Engineer: The target is the THAP4-like heme-binding beta-barrel domain-containing protein from Terriglobus: MRALLLSAALAVLPFQSPPISSPQPLPELAAALHGNWVGVLEYRDYSEPAGSTKRVDLPTWLTISGDAAQNWHYIYDDGPTKTVQEDDSVVFDPAKQAFSEASNGKAAHVYRMSGFDSLKAGRGTLQMVGSGTDSGKPSEIHMVMTVRRNLLEILEEVRPAGSTEAYAFRHLYRMVRPQAPAVPTP

The starting nanobody, numbered sequentially rather than by an antibody scheme, is: QVQLVETGGGLVQAGGSLRLSCVASGGTFIILEGGWFRQAPGKERDFVAGINWKTGKTYYQDSVKGRFTISRDNAKNTVYLQMNSLKPEDTAVYYCKALVLLLNPLISTDDVWGRGTLVTVSS

Predicted structure:
């Protein structure tokens, strides 16, 4: 009759801290974009002759929600008695180097996206290039999206398809975070 | 897609009045300019009146100044043409035109035309 007393040594697993910076760039971009933005859509003043540099601001609110597929809800202030609203579906696909946007019920516009790997905590600059039309003419579209803690800018430029000319200004969203409430410090 | 629909045309005696309305609808847009044109039988389409939407500044063909008034109601996406002291030579199909800023998915401008409404001024 042998009683074997086995001491269960609890192996102390080494404590491992999670990586300080895990490359999770799409969730970080989604978080950096989420929530409310306020500012203007800046566009060319069409009451001026061609070649004018005068621009008009359209007051704009933007609310962004979702992750890999986002909803971008725009509200435009078109004077004291009217607002205009738009919902866009927006998709960032870094694996395919693609950015796409679509209004409800319409085909998506797909762009080749660059600069995603250079984002830090979802912040930095993205560039998108795609084909489309401008006043019914085949065009190349260049978009520059700048994401900071309190700044979102979206510049859109165009040129004729197949051209090597410099891009011409089309419009600029210039958006900031609304004033945040004071955060108490313990 | 933005569409314009004119109403208010018809038959009127010389010296009478009519008010045309034009409603813009469809899609996501704002109006930048509104206008009225007309085409008499056998003639080219001619400018009648225009309005800058933001400023309200108005423009008229010389032959209608003092008789016609263009106006807009931004809440209703509507441009109006009040036509007073009508003459037989005002007989035409009246077309609404708008310059719009399209807000989806690509921001651009477009000139949009209505299908027209007939105005007949009898002597």
């Amino acid at each position: 009759m042998r009683a074997l007393l086995l001491s269960a040594a609890l192996a102390v697993l080494p404590f491992q801290s999670p990586p300080i910076s895990s490359p999770q760039p799409l969730p970080e971009l989604a978080a950096a974009l989420h929530g409310n933005w306020v500012g203007v859509l800046e566009y060319r003043d069409y009451s001026e002759p061609a070649g004018s540099t005068k621009r008009v601001d359209l007051p704009t609110w933007l609310t962004i929600s979702g992750d890999a597929a986002q909803n971008w809800h725009y509200i435009y202030d078109d004077g004291p008695t009217k607002t205009v609203q738009e919902d866009d579906s927006v998709v960032f696909d870094p694996a395919k180097q693609a950015f796409s946007e679509a209004s409800n019920g319409k085909a998506a516009h797909v762009y080749r996206m660059s600069g995603f790997d250079s984002l830090k905590a979802g912040r930095g600059t993205l560039q998108m290039v795609g084909s489309g039309t401008d006043s019914g003419k085949p065009s190349e579209i260049h978009m520059v999206m700048t994401v900071r803690r309190n700044l979102l800018e979206i510049l859109e430029e165009v040129r004729p398809a197949g051209s090597t000319e410099a891009y011409a200004f089309r419009h600029l969203y210039r958006m900031v975070r609304p004033q945040a409430p004071a955060v108490p410090t313990p | 897609q933005v569409q314009l629909v004119e109403t208010g045309g018809g038959l009127v005696q010389a010296g009478g009045s009519l008010r045309l309305s034009c409603v813009a609808s469809g899609g996501t847009f704002i109006i930048l300019e509104g206008g009225w044109f007309r085409q008499a039988p056998g003639k080219e389409r001619d400018f009648v009146a225009g309005i800058n939407w933001k400023t309200g500044k108005t423009y008229y063909q010389d032959s209608v100044k003092g008789r016609f008034t263009i106006s807009r109601d931004n809440a209703k996406n509507t441009v109006y043409l009040q036509m007073n002291s009508l003459k037989p030579e005002d007989t035409a199909v009246y077309y609404c035109k708008a310059l719009v800023l399209l807000l989806n998915p690509l921001i651009s401008t477009d000139d949009v035309w209505g299908r027209g409404t007939l105005v007949t001024v009898s002597s």

Where does it sit?

Analyst: Mostly against the target's strands, where Leu41, Tyr43, Leu58 and Tyr76 offer hydrophobic surface and Asp78, Lys82, Glu86 and Glu156 carry charge. The nanobody uses its CDR1 and CDR3 loops, plus framework Asn74 and Asn77. Every structure and outcome here is computed, not measured in an assay.

Engineer: The first step puts valine in place of Ile30, in CDR1.

Analyst: The modelled interface deteriorates. Isoleucine rests against the target's Leu58 and Asp78, while valine keeps only Asp78, probably being too short to span both. The start remains the working design.

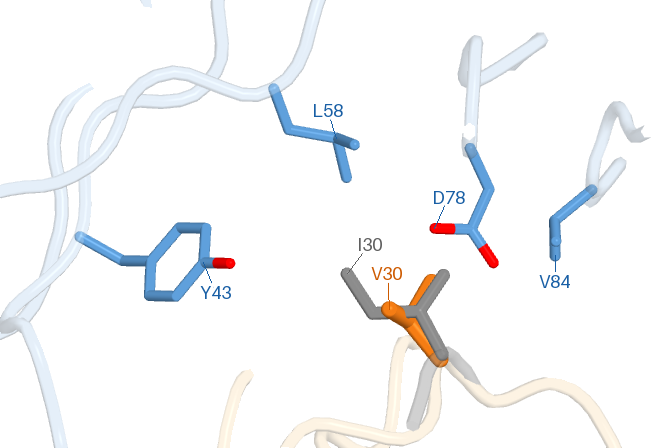
Valine (orange) in place of Ile30 (gray), with target Tyr43, Leu58 and Asp78 in blue. Dashes in these pictures mark polar contacts in a single prediction; the text goes by what most predictions agree on, which may be fewer bonds.

Engineer: What about histidine in place of Ile30 and phenylalanine in place of Leu32, both in CDR1?

Analyst: The modelled interaction gets much weaker. Leu32 normally lies against target Tyr43 and Tyr46. The rings may crowd this surface, but no reliable pose emerges to show it. Both are dropped.

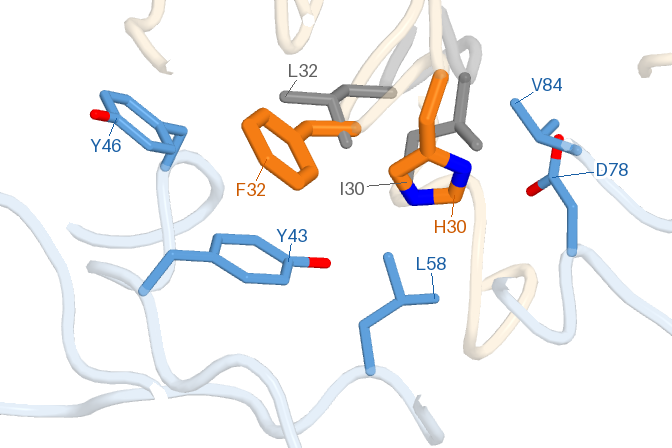
Histidine at 30 and phenylalanine at 32, with target Tyr43, Tyr46 and Leu58.

Engineer: Serine in place of CDR2's Asn52, with leucine in place of CDR3's Ile107?

Analyst: The modelled interface deteriorates, so neither stays. Position 52 only grazes target Ser47 either way. Leucine keeps isoleucine's contacts with target Leu41, His171 and Tyr173 and adds a backbone hydrogen bond to Arg170, but the binder's Leu106 loses target Ile141. The cause is unclear.

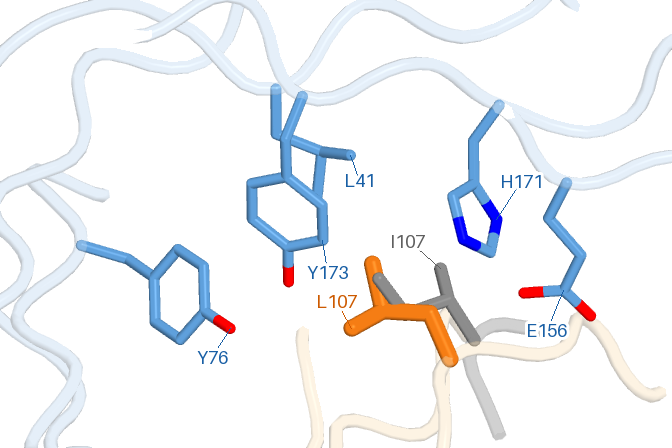
Leucine in place of Ile107, with target Leu41, His171 and Tyr173.

Engineer: In CDR3, glutamate in place of Pro105 and threonine in place of Leu106?

Analyst: The modelled interface holds level. Glutamate hydrogen-bonds to target Ser103, which proline only brushes, but brings its charge near the acidic Glu86 and Asp88. Threonine gives up leucine's packing on target His109 and Ile141. Gains and losses may cancel, and the working design stands.

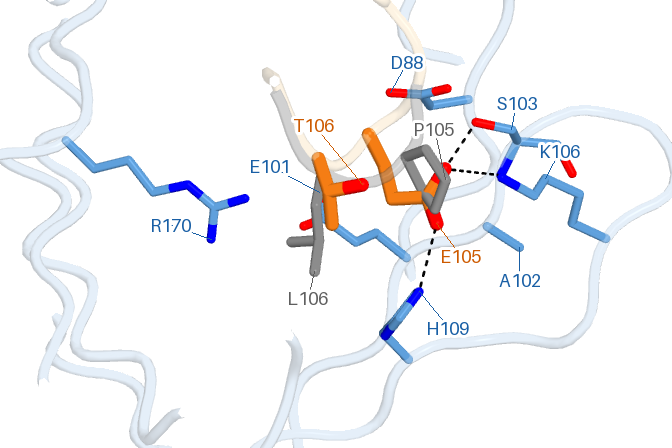
Glutamate at 105 and threonine at 106, with target Asp88, Ser103 and His109.

Engineer: Also in CDR3, threonine in place of Asn104 and valine in place of Thr109?

Analyst: The modelled interface improves, and both enter the working design. Threonine gives up asparagine's hydrogen bond to target Glu86, while valine keeps position 109 against target Tyr46. The binder's Leu103 gains target Leu58, and Pro105 gains Asp88 and Ala102. The loop may settle better, though neither replacement can be credited alone.

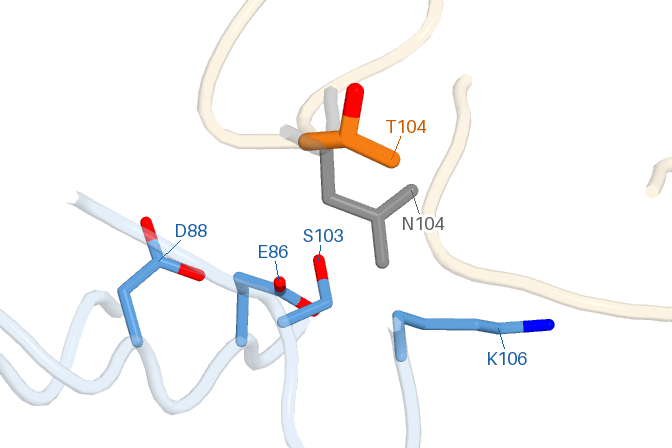
Threonine in place of Asn104, with target Glu86 and Ser103.

Engineer: Valine in place of Leu32, and threonine in place of Ile107?

Analyst: The modelled interaction gets weaker, and both are discarded. Valine retains target Tyr43 and touches Tyr46. Threonine hydrogen-bonds to target Tyr173 but loses Leu41 and the backbone bond to Arg170. A small polar side chain may serve this hydrophobic spot poorly, though valine could contribute.

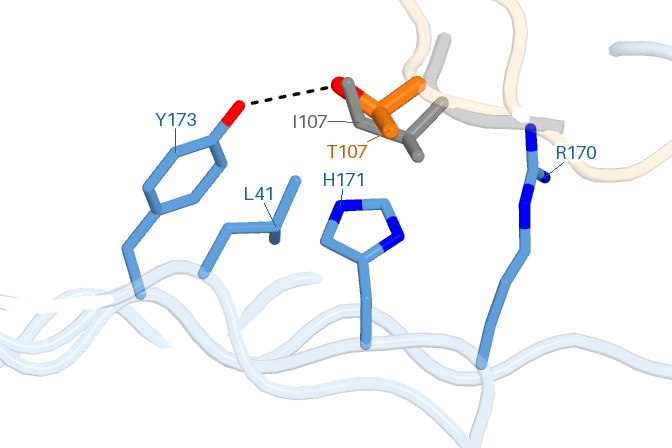
Threonine in place of Ile107, with target Leu41, His171 and Tyr173.

Engineer: Tryptophan in place of Leu32, by itself?

Analyst: The modelled interface deteriorates. The ring meets target Tyr46 and Val56 but leaves Tyr43, suggesting it is too bulky for leucine's niche. Leu32 stays.

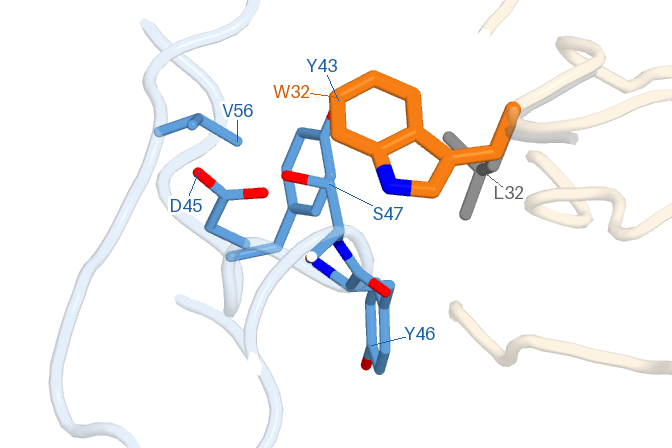
Tryptophan in place of Leu32, with target Tyr43, Tyr46 and Val56.

Engineer: Tyrosine in place of Ile30, and serine in place of Thr104?

Analyst: This makes the modelled interaction far weaker, and neither is kept. Tyrosine holds target Leu58 but loses Asp78. Serine hydrogen-bonds to target Glu86 and Ser103, yet the binder's Leu103 and Pro105 lose packing. The new bonds apparently cannot compensate.

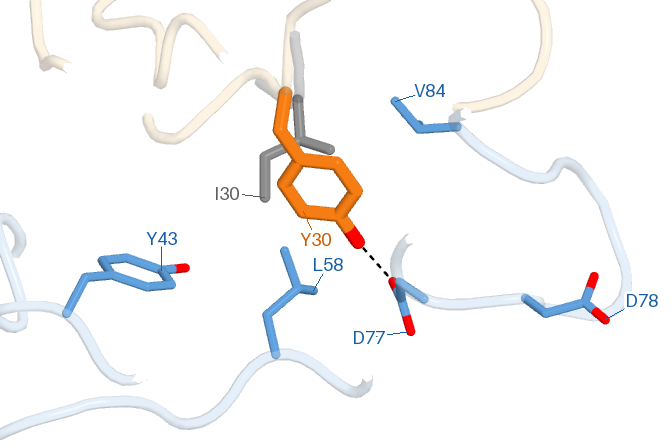
Tyrosine in place of Ile30, with target Leu58 and Asp78.

Engineer: Serine in place of Asn52, this time alone?

Analyst: The modelled interface is essentially unchanged, so Asn52 remains. Only a faint contact with target Ser47 disappears. That points to leucine at 107 as the likelier problem in the earlier pair.

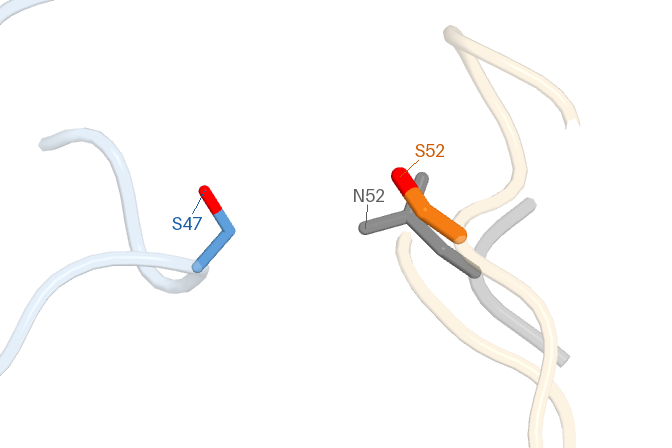
Serine in place of Asn52, with target Ser47.

Engineer: Asparagine in place of Pro105?

Analyst: The modelled interaction stays about as strong. Proline's packing on target Asp88 and Glu101 through Ser103 gives way to a backbone hydrogen bond to Ser103, seemingly an even trade. Proline stays.

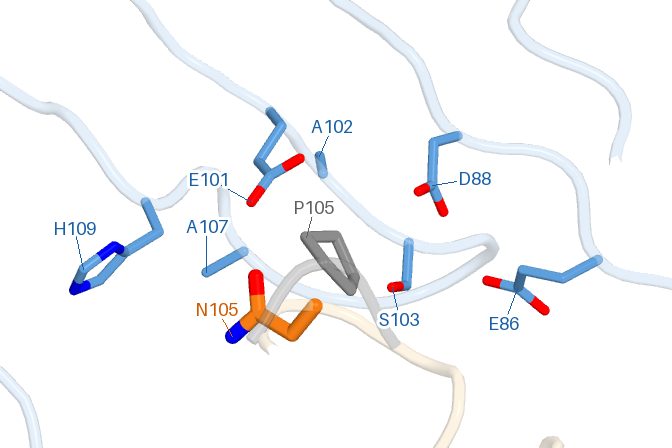
Asparagine in place of Pro105, with target Asp88, Glu101 and Ser103.

Engineer: Arginine in place of Leu106?

Analyst: The modelled interaction gets stronger. Leucine rests on target His109, whereas arginine lies against Ile141, hydrogen-bonds to Thr133's backbone and forms a salt bridge with Glu156. Its long stem and positive tip plausibly suit hydrophobic surface beside an acid. It joins the working design.

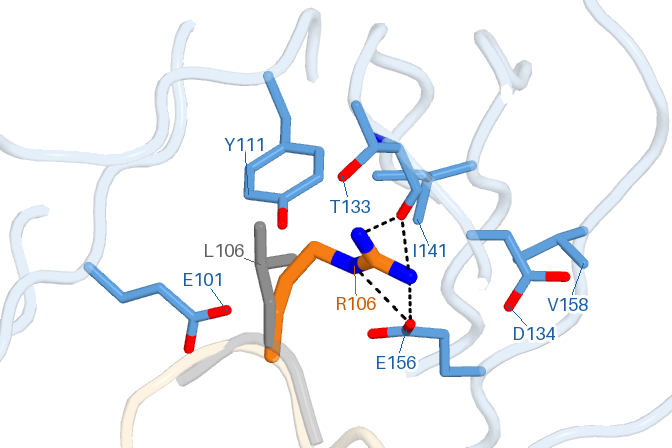
Arginine in place of Leu106, with target Thr133, Ile141 and Glu156.

Engineer: Leucine in place of Ile107, on its own?

Analyst: The modelled interface deteriorates sharply. Leucine still contacts target Leu41 and His171, and its backbone bonds to Arg170. However, the binder's Leu103 loses target Leu58, and Pro105 loses Asp88 and Ala102. Isoleucine, which branches nearer the backbone, may hold the loop in a better shape. It stays.

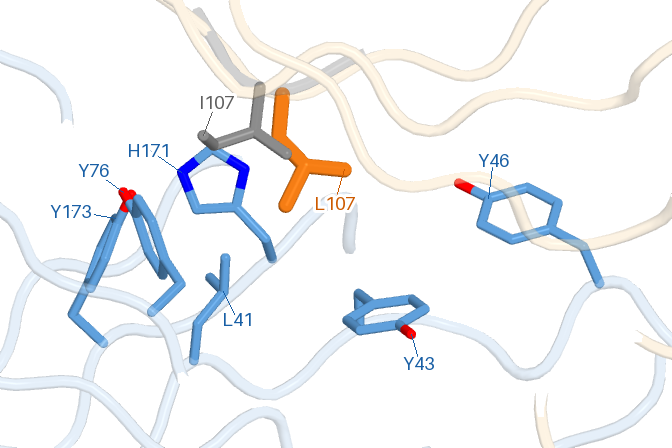
Leucine in place of Ile107, with target Leu41 and His171.

Engineer: Alanine in place of CDR1's Glu33, and alanine in place of Pro105?

Analyst: The modelled interface improves, and the working design takes both. Glu33 only skims target Tyr46 and Ser47, and alanine there makes no lasting contact. Ala105 keeps packing on target Glu101 and Ala102 and adds a backbone hydrogen bond to Ser103, while the binder's Arg106 settles against Glu156. Shedding negative charge near an acidic site may also help, but the effects cannot be separated.

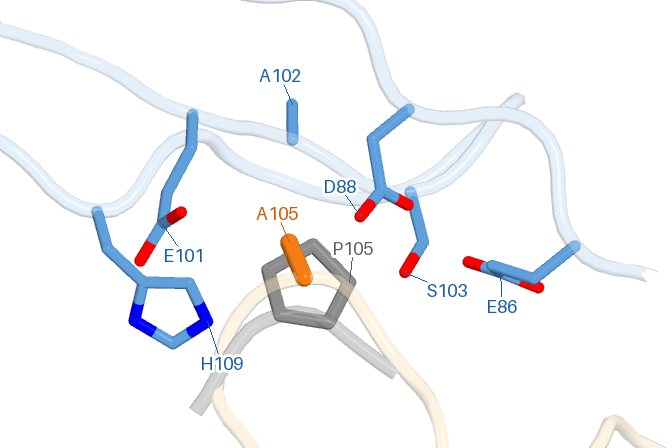
Alanine in place of Pro105, with target Glu101, Ala102 and Ser103.

Engineer: Phenylalanine in place of Ile30, with leucine in place of Ile107?

Analyst: The modelled interaction gets much weaker, so both go. Phenylalanine adds target Tyr76 and Val84, but the pose shifts. Position 107 trades target Leu41 and His171 for Tyr173, and the binder's Leu101 and Leu103 lose Tyr43 and Leu58. Leucine at 107 is costly alone, so the ring's share is uncertain.

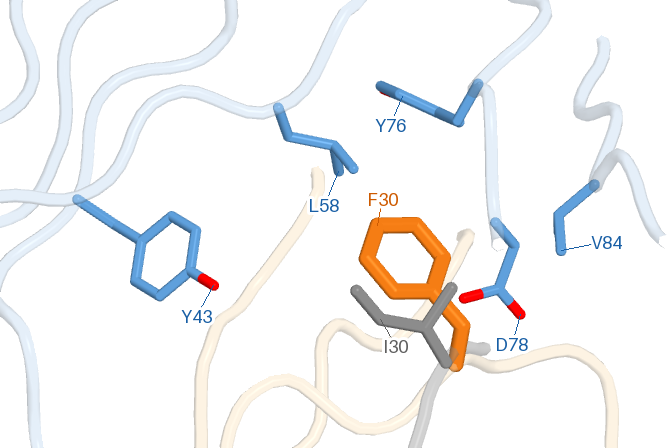
Phenylalanine in place of Ile30, with target Leu58, Tyr76 and Val84.

Engineer: Lysine in place of Ile30, and threonine in place of CDR3's Leu101?

Analyst: The modelled interface deteriorates severely, and neither is retained. No trustworthy pose results. Making both positions polar presumably sacrifices their hydrophobic packing on target Leu58 and Tyr43.

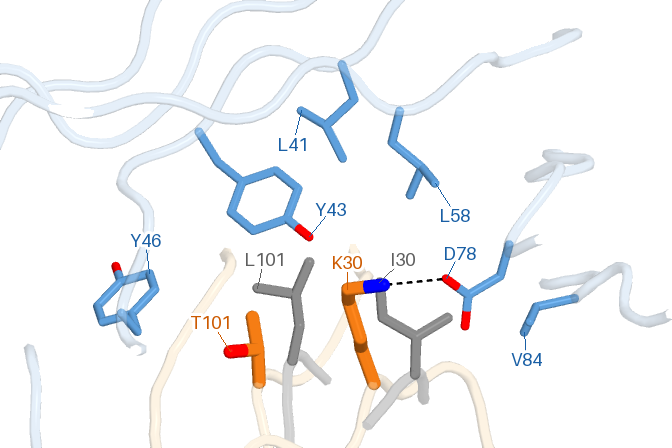
Lysine at 30 and threonine at 101, with target Tyr43, Leu58 and Asp78.

Engineer: Phenylalanine in place of Leu101?

Analyst: The modelled interaction gets far weaker. The ring leaves target Tyr43 for Leu41 and His171, the surface the binder's Ile107 uses, and framework Asn74 loses its hydrogen bond to target Lys82. Crowding is a plausible cause. Leu101 stays.

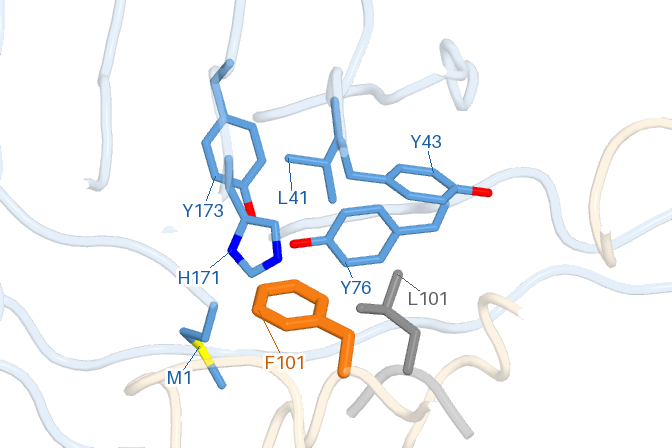
Phenylalanine in place of Leu101, with target Leu41, Tyr43 and His171.

Engineer: Glycine in place of Ala105, and leucine in place of Ile107?

Analyst: The modelled interface deteriorates greatly, and both are set aside. Glycine keeps the backbone bond to target Ser103 but loses packing on Glu101 and Ala102. Leucine again keeps its packing and bonds to target Arg170, whose positive charge now lies near the binder's Arg106. Repulsion may add to leucine's known cost.

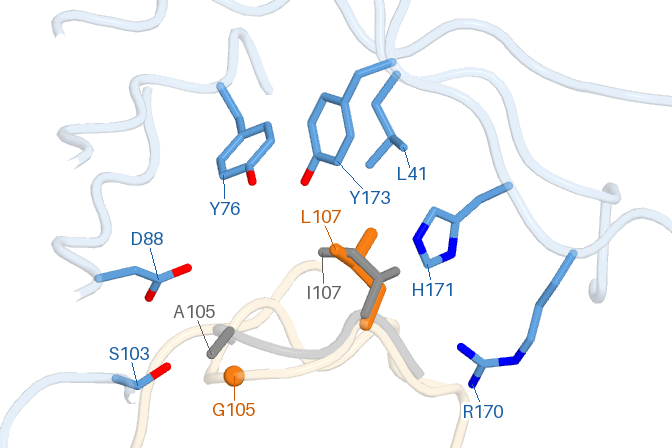
Glycine at 105 and leucine at 107, with target Leu41, Ser103 and Arg170.

Engineer: Which design comes out best?

Analyst: The one carrying Ala33, Thr104, Ala105, Arg106 and Val109: QVQLVETGGGLVQAGGSLRLSCVASGGTFIILAGGWFRQAPGKERDFVAGINWKTGKTYYQDSVKGRFTISRDNAKNTVYLQMNSLKPEDTAVYYCKALVLLLTARISVDDVWGRGTLVTVSS

Its modelled interaction is far stronger than the start's, and its interface is predicted with confidence.

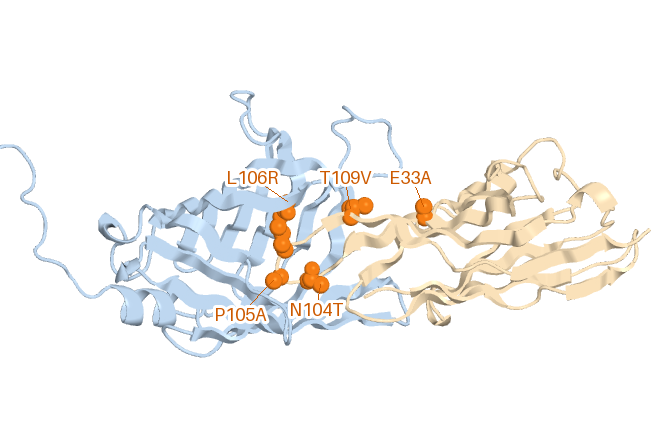
The final complex, with the target pale blue, the binder pale orange and changed side chains as orange spheres.

Engineer: What does this target want from a binder?

Analyst: The predictions favor medium-sized aliphatic side chains at the core: Ile30 on target Leu58 and Asp78, Leu32 and Leu101 on Tyr43, and Ile107 on Leu41 and His171. They also favor arginine at 106, reaching target Glu156. Position 105 is more tolerant, with alanine offering both packing and a backbone hydrogen bond. The binder's Thr28, Asn74, Asn77 and Leu103 supply further contacts, though their importance is untested.

The predictions argue against shortening Ile30, large rings at 32 or 101, and leucine at 107. Aromatic or polar residues at 30 also fare badly, although they appear only in pairs. An extra hydrogen bond seems a poor bargain when it costs the surrounding packing.